Mutations in a nanobody modelled against an archaeal thioredoxin-like protein

The starting design was a nanobody (VHH) that lay against its target, an archaeal thioredoxin-like fold domain-containing protein, using both its CDR loops and its framework. All structures and outcomes described here were computed predictions, not laboratory measurements.

Target: MKIEVFHSDPPCKKCQKSSEIAKKVAEEFEDITVEDFGPNDGRFDELGIMMTPTTVIEEQILKQGGVPREEEVRKAIQKFKGD

Starting design: EVQLVESGGGLVQAGDSLRLSCTASGRDLRNSADAWFRQAPGKEREFVSVILLPNGIIDYADSVRGRFSISADSAKNTVYLQMNSLKPEDTAVYYCAVRERGSGGQGAFGFDEIHWGQGTQVTVSS

Backbone model:
Amino acid sequence: MKIEVFHSDPPCKKCQKSSEIAKKVAEEFEDITVEDFGPNDGRFDELGIMMTPTTVIEEQILKQGGVPREEEVRKAIQKFKGD
Amino acid sequence: EVQLVESGGGLVQAGDSLRLSCTASGRDLRNSADAWFRQAPGKEREFVSVILLPNGIIDYADSVRGRFSISADSAKNTVYLQMNSLKPEDTAVYYCAVRERGSGGQGAFGFDEIHWGQGTQVTVSS
Repeated sequence: MKIEVFHSDPPCKKCQKSSEIAKKVAEEFEDITVEDFGPNDGRFDELGIMMTPTTVIEEQILKQGGVPREEEVRKAIQKFKGD
Repeated sequence: EVQLVESGGGLVQAGDSLRLSCTASGRDLRNSADAWFRQAPGKEREFVSVILLPNGIIDYADSVRGRFSISADSAKNTVYLQMNSLKPEDTAVYYCAVRERGSGGQGAFGFDEIHWGQGTQVTVSS
């Protein structure tokens, strides 16, 4: 399972927080990767990223233009693991 | 140069449907990310839905998934948001937004890189 965090260059304060939250929650589960992307990456154009920070789980936008809550990230992971 | 005009907002009751339209001028919708955002009083503007053109990849915020549907008519340069099973919590000003694909790789991403419409009010009474 992949979590993608999209950030400005340089990463803004909210961008850093979003990445921290994703990595922290991902440690509660097996087989979760967290990857960070800057604006020069073509991945922005593949996923409809309009604003930063944006958090994406399994190609679905969880939060765009803000920092997700830990519980939002946890629920999204559980959803994709088959709940 | 790019101008977006939203329409279709109004006052409805919970459970009703509305269809919002966003018509673009100054460019066509052949290579863009087109989205709806909304802002309730005292809250931050939040993501609702996005459609990637021309390939038609779509995503939704979880709060509207299964109730709202985004679509596009490229011949009319128009993107639609069909809103079904409306709830009082859906009350907000709805904004359409457009970003060109491939143009965001330079400089910072943010509010200023997006073309925004003026907004249309949706009010859902219980």

Residues are numbered sequentially along each chain, without an antibody numbering scheme. Binder A35, F37, F111, I114 and W116 gathered around target loop residues M50 and M51. CDR3 reached target P39, F44 and D45, while CDR2 and the framework met the target strand around I61. Binder D62 formed a salt bridge with target K79. Each round was compared with the baseline, the best design up to that point.

Round 1 combined L52→R and N55→R in CDR2 with R101→L in CDR3. L52 had packed on target E46 and G48, N55 had no steady contact, and R101 had packed on target D45 and hydrogen-bonded to its backbone. In silico, the set lowered affinity. R52 bonded to the D45 backbone in place of the old packing, R55 found no partner, and L101 kept only the packing on D45. Binder A33 gained contact with target G48. No single mutation could be blamed.

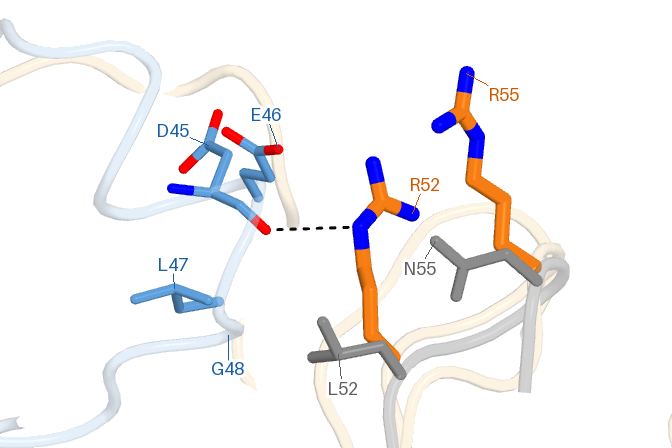
L52→R and N55→R near target D45 to G48, with old side chains in gray, new ones in orange and target residues in blue. Throughout, dashed lines are the polar contacts of just the one model drawn; the text goes by what most predictions agree on, which may be fewer bonds.

Round 2 tested R99→M in CDR3. R99 had formed a salt bridge with target D45, bonded to the I49 backbone and packed on M50. Against the target, this form was predicted to perform far worse than the baseline, and it had no reliable pose. Methionine can supply nonpolar packing, so the loss of arginine's charge and hydrogen-bond donors was the likely cause.

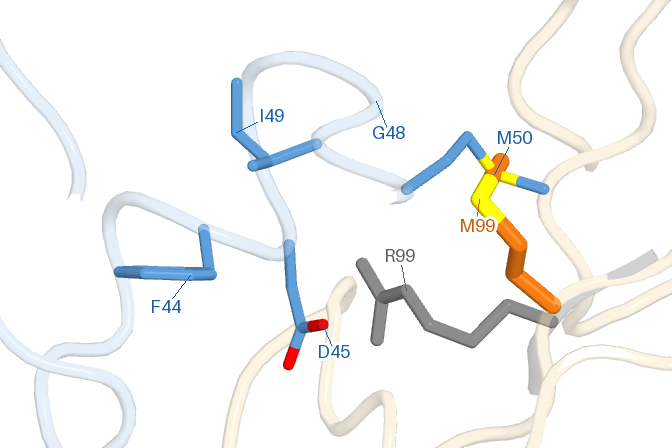
R99→M overlaid on the baseline pose, near target F44, D45, I49 and M50.

Round 3 introduced A35→R in CDR1, with R101→N and F109→N in CDR3. The old residues had touched target M50, D45, and the P39 and F44 pair, respectively. Modelled association was strongly disfavored relative to the baseline, and the binder could not be placed with confidence. Crowding M50 with a charge and removing an aromatic ring were both plausible causes.

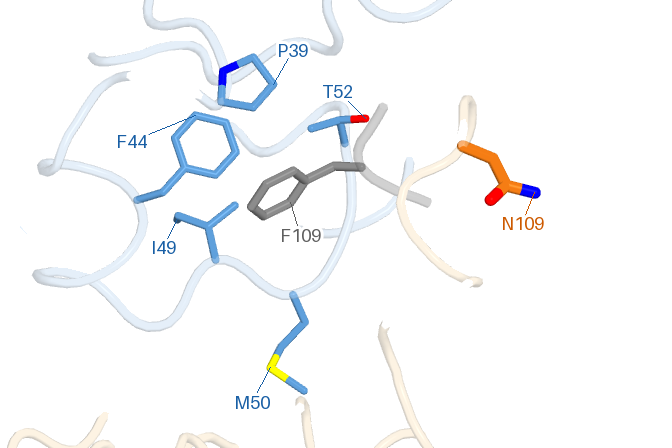
F109→N overlaid on the baseline pose, near target P39, F44, I49 and M50.

Round 4 applied L52→R alone, replacing the leucine against target E46 and G48. On this prediction, the mutation would make binding weaker. No dependable pose emerged. Despite the acidic target residues nearby, the site appeared to suit leucine's packing better than a long, charged side chain.

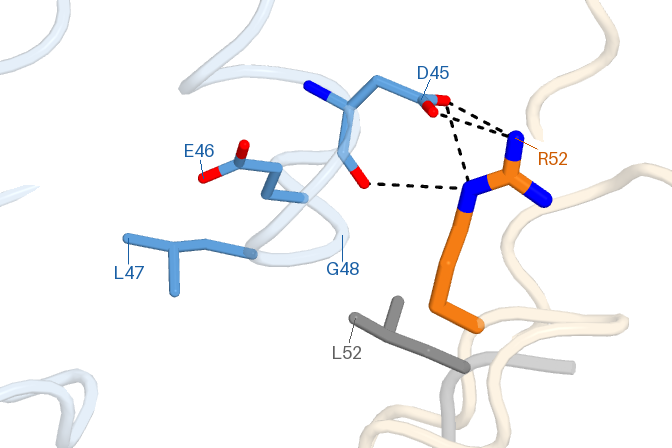
L52→R beside target D45 to G48.

Round 5 combined L52→F with R99→W and G105→T in CDR3. L52 had rested on target E46 and G48, R99 had engaged D45, I49 and M50, and G105 had no lasting contact. Binding was expected to be much weaker than the baseline's. The pose was unresolved, and given round 2, losing R99 could have sufficed.

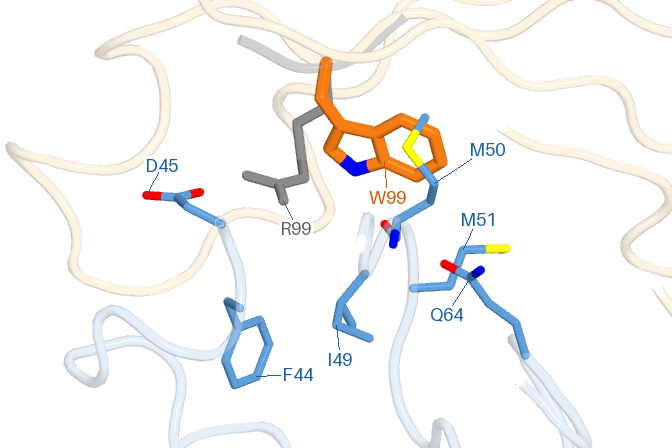
R99→W overlaid on the baseline pose, near target D45, I49, M50 and M51.

Round 6 tested D59→L in CDR2, where the aspartate had hydrogen-bonded to the backbone of target I61. The variant was predicted to leave the binder less able to bind, and its placement was uncertain. A leucine side chain cannot hydrogen-bond, so the mutation probably removed an attachment to the target strand.

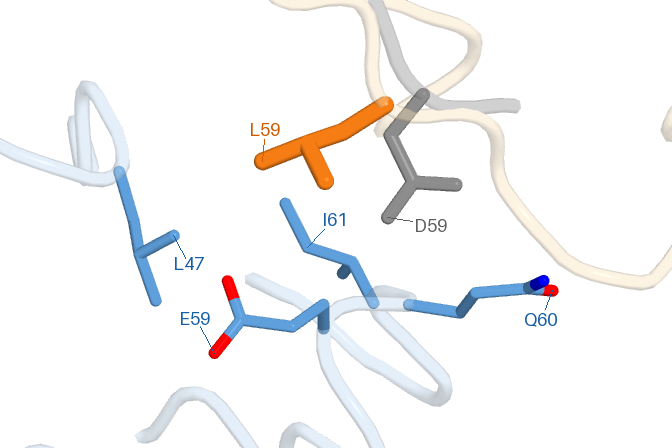
D59→L beside target E59, Q60 and I61.

Round 7 paired L52→I with D59→L, altering the contacts with target E46 and G48 and with the I61 backbone. In silico, the pair lowered affinity, again without a trustworthy pose. The isoleucine evidently did not make up for the loss of D59.

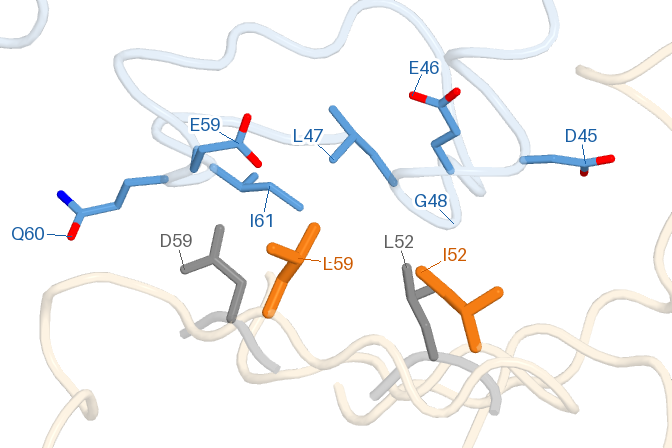
L52→I and D59→L near target D45 to G48 and E59 to I61.

Round 8 combined D59→E with V98→A and I114→E in CDR3. D59 had bonded to target I61, V98 had grazed target M50, and I114 had packed on it. This form was predicted to perform far worse than the baseline, with no settled pose. The longer acid may have misplaced the bond to I61, or a charge beside M50 may have spoiled the nonpolar packing.

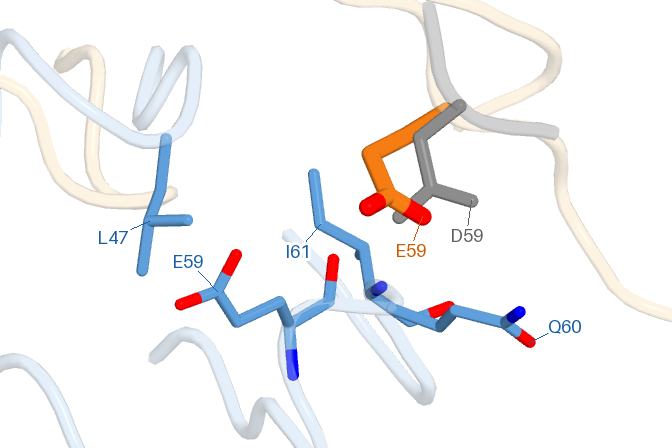
D59→E overlaid on the baseline pose, near target E59, Q60 and I61.

Round 9 paired R99→I with G105→I. The arginine had contacted target D45, I49 and M50, whereas the glycine had no regular partner. Computed association was strongly disfavored, and no credible pose was found. This again suggested that a nonpolar residue could not stand in for R99.

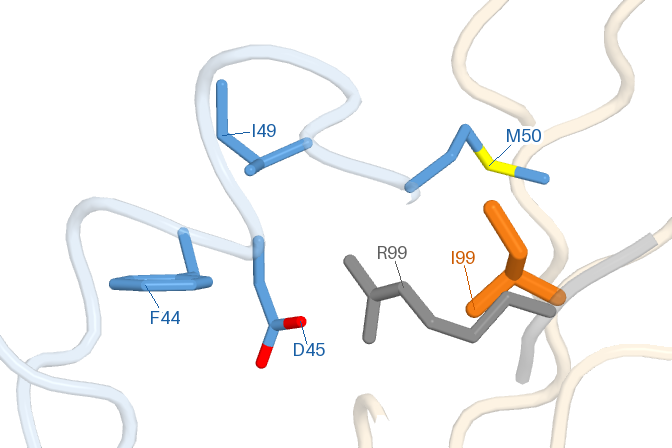
R99→I overlaid on the baseline pose, near target F44, D45, I49 and M50.

Round 10 introduced L52→F, V98→I and G105→S. L52 had packed on target E46 and G48, V98 had brushed M50, and G105 had lacked a steady contact. On this prediction, the set would make binding weaker. F52 packed on target D45 instead, while I98 and S105 only skimmed target M50 and N40. Binder I57 gained contact with E46 and R101 a salt bridge with D45, but F37 lost its packing on M50. The larger ring may have shifted the binder, although its effect was not isolated.

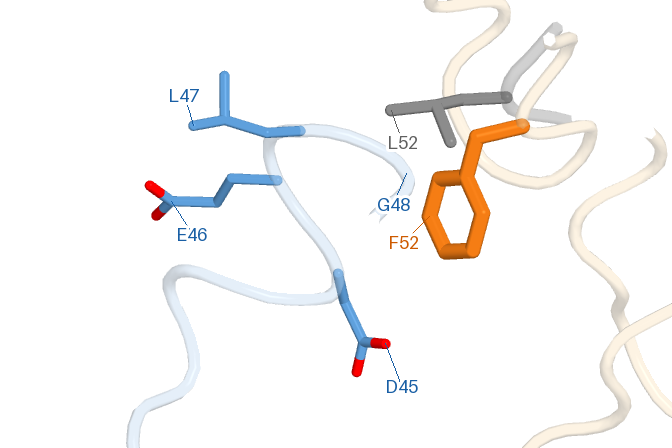
L52→F beside target D45 to G48.

Round 11 tested G102→P in CDR3, where the glycine had only light contact with target D45. Binding was expected to be stronger than the baseline's. The proline touched D45 just as lightly, so its contacts did not explain the gain, though it may have stiffened the loop in a useful shape. This variant became the baseline.

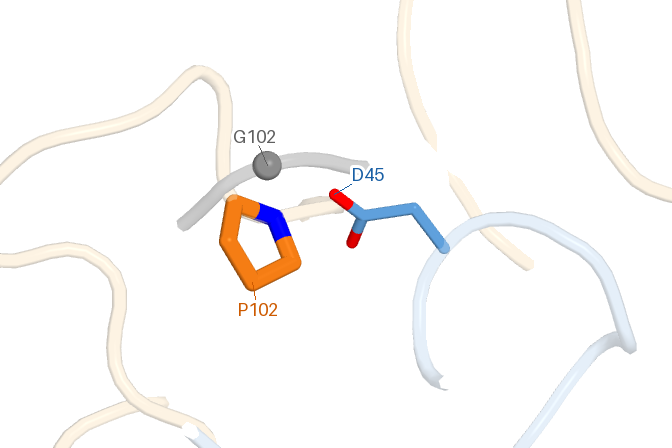
G102→P beside target D45.

Round 12 combined D59→I and R99→M with A108→L in CDR3. In the new baseline, D59 packed on target Q60 and I61 and bonded to the I61 backbone. R99 bonded to the target I49 backbone and packed on M50, and A108 grazed P39 and N40. The variant was predicted to be much less able to bind and had no reliable pose. It removed two polar side chains whose separate replacement had already been unfavorable.

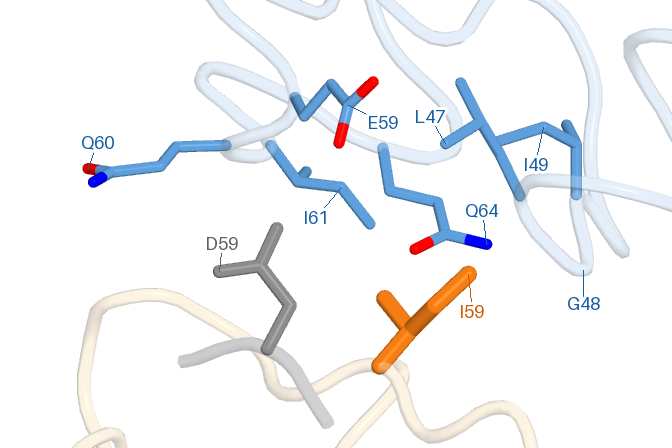
D59→I near target L47, E59, Q60 and I61.

Round 13 applied L52→I alone, at a leucine now packed on target E46, L47 and G48. In silico, it lowered affinity. I52 kept L47 and G48 but lost E46, and binder D59 stopped packing on target I61. Since the two side chains are isomers, shape appeared to matter here as well as hydrophobicity.

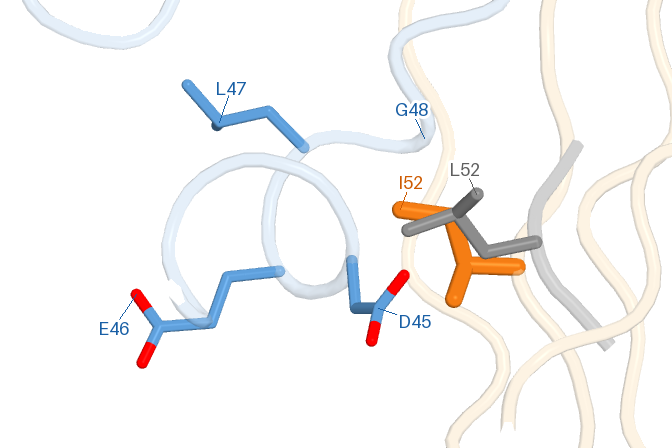
L52→I beside target D45 to G48.

Round 14 combined V50→I in CDR2 with L52→I and R99→G. V50 had packed on target G48 and M50, L52 on E46 to G48, and R99 had held I49 and M50. This form was predicted to perform far worse than the baseline and could not be placed confidently. Removing the R99 side chain was the likeliest cause, in line with the other replacements there.

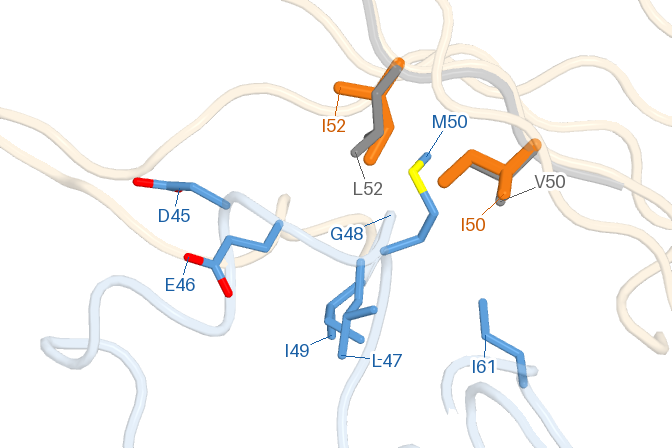
V50→I and L52→I overlaid on the baseline pose, near target D45 to M50 and I61.

Round 15 tested V50→N alone, replacing the valine against target G48 and M50. Modelled association was disfavored relative to the baseline. N50 hydrogen-bonded to the backbone of target L47, but in this setting the bond apparently did not repay the lost packing.

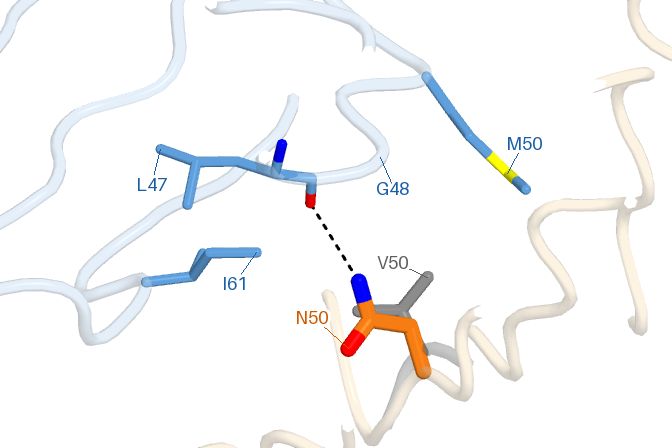
V50→N near target L47, G48, M50 and I61.

Round 16 combined V50→N, R101→L and A108→R. V50 had packed on target G48 and M50, R101 had bonded to the D45 backbone, and A108 had brushed P39 and N40. On this prediction, the set would make binding stronger. N50 again bonded to target L47, L101 packed on D45, and R108 formed a salt bridge with D9 while packing on P39. Binder R99 and S103 gained hydrogen bonds to target F44 and D45, respectively, and A97 met M50. Binder D59 and W116 lost their packing on target I61 and M51. Because V50→N alone had been unfavorable, the gain probably depended on the CDR3 changes, with the new salt bridge a plausible contributor. All three mutations were carried forward.

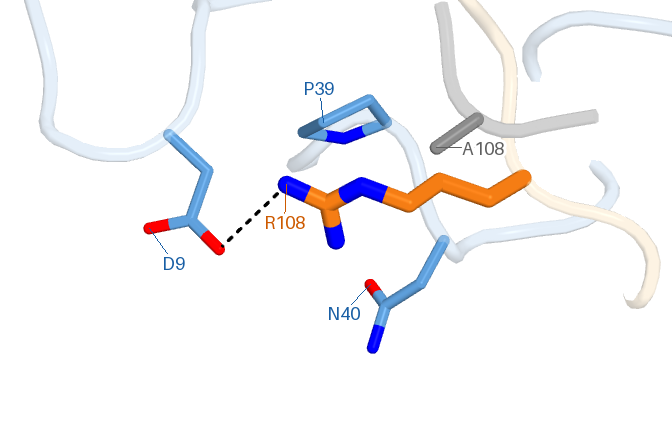
A108→R near target D9, P39 and N40.

Round 17 paired P102→S with G107→A in CDR3. P102 had lightly touched target D45, and G107 target P39 and N40. Binding was expected to be weaker than the baseline's. The S102 backbone bonded to D45, A107 skimmed more of the target between P39 and D45, and binder W116 regained M51. However, binder S103 lost its bonds to D45 and R108 its salt bridge with D9, suggesting that one or both mutations had reshaped the loop.

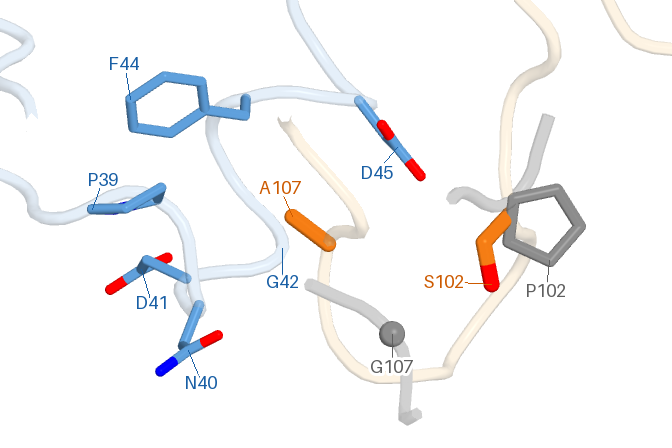
G107→A and P102→S near target P39, N40, F44 and D45.

Round 18 paired F111→E with I114→V in CDR3, where the old residues had packed on target M51 and M50, respectively. The variant was predicted to leave the binder better able to bind. E111 still packed on M51 and added hydrogen bonds to the backbone and side chain of target T52, while V114 stayed on M50. Binder F109 gained packing on target I49 and W116 on M51, although A97 left M50. Glutamate may have suited this spot by laying its carbon chain on the methionine and offering its carboxylate to the threonine, but neither mutation was tested alone. Both were kept.

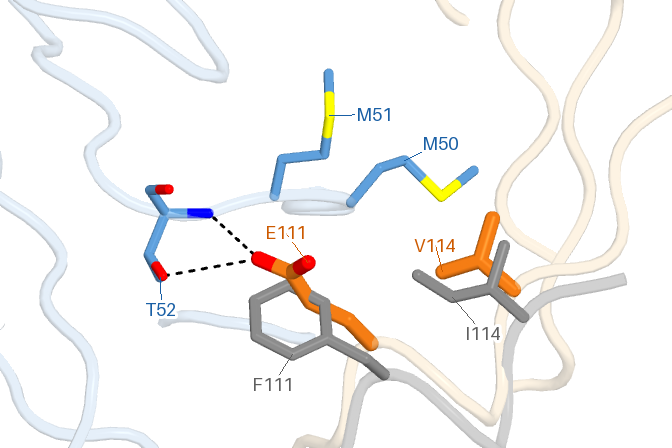
F111→E and I114→V near target M50, M51 and T52.

The best design overall carried V50→N, R101→L, G102→P, A108→R, F111→E and I114→V. It was predicted to bind far better than the starting design, with a confidently modelled interface.

Final design: EVQLVESGGGLVQAGDSLRLSCTASGRDLRNSADAWFRQAPGKEREFVSNILLPNGIIDYADSVRGRFSISADSAKNTVYLQMNSLKPEDTAVYYCAVRELPSGGQGRFGEDEVHWGQGTQVTVSS

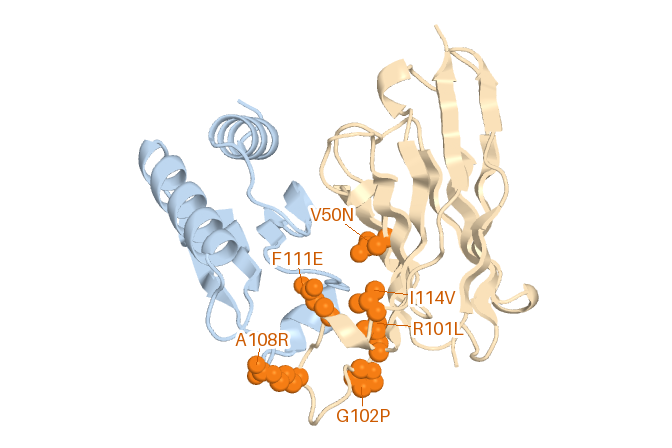
The final complex, with the target in pale blue, the binder in pale orange and side chains that differ from the start as orange spheres.

Overall, the predictions favored a binder that covered target M50 and M51 with nonpolar side chains (A35, F37, V114 and W116) and kept the aromatic F109 on target P39 and F44. Around this core, they favored arginine at binder position 99 to engage target D45 and the nearby backbone, aspartate at 59 for the target I61 backbone, and leucine at 52 against the target's E46 to G48 stretch. Proline at 102 was preferred to glycine. Arginine at 108, facing target D9, and glutamate at 111, facing target T52, were favored as parts of combinations, as were N50 and L101. The changes to avoid were replacing R99, which accompanied a large predicted loss every time, removing D59, and altering the shape or charge of L52. Charged residues at binder positions 35 and 114, beside target M50, were also suspect, though they were tried only alongside other mutations.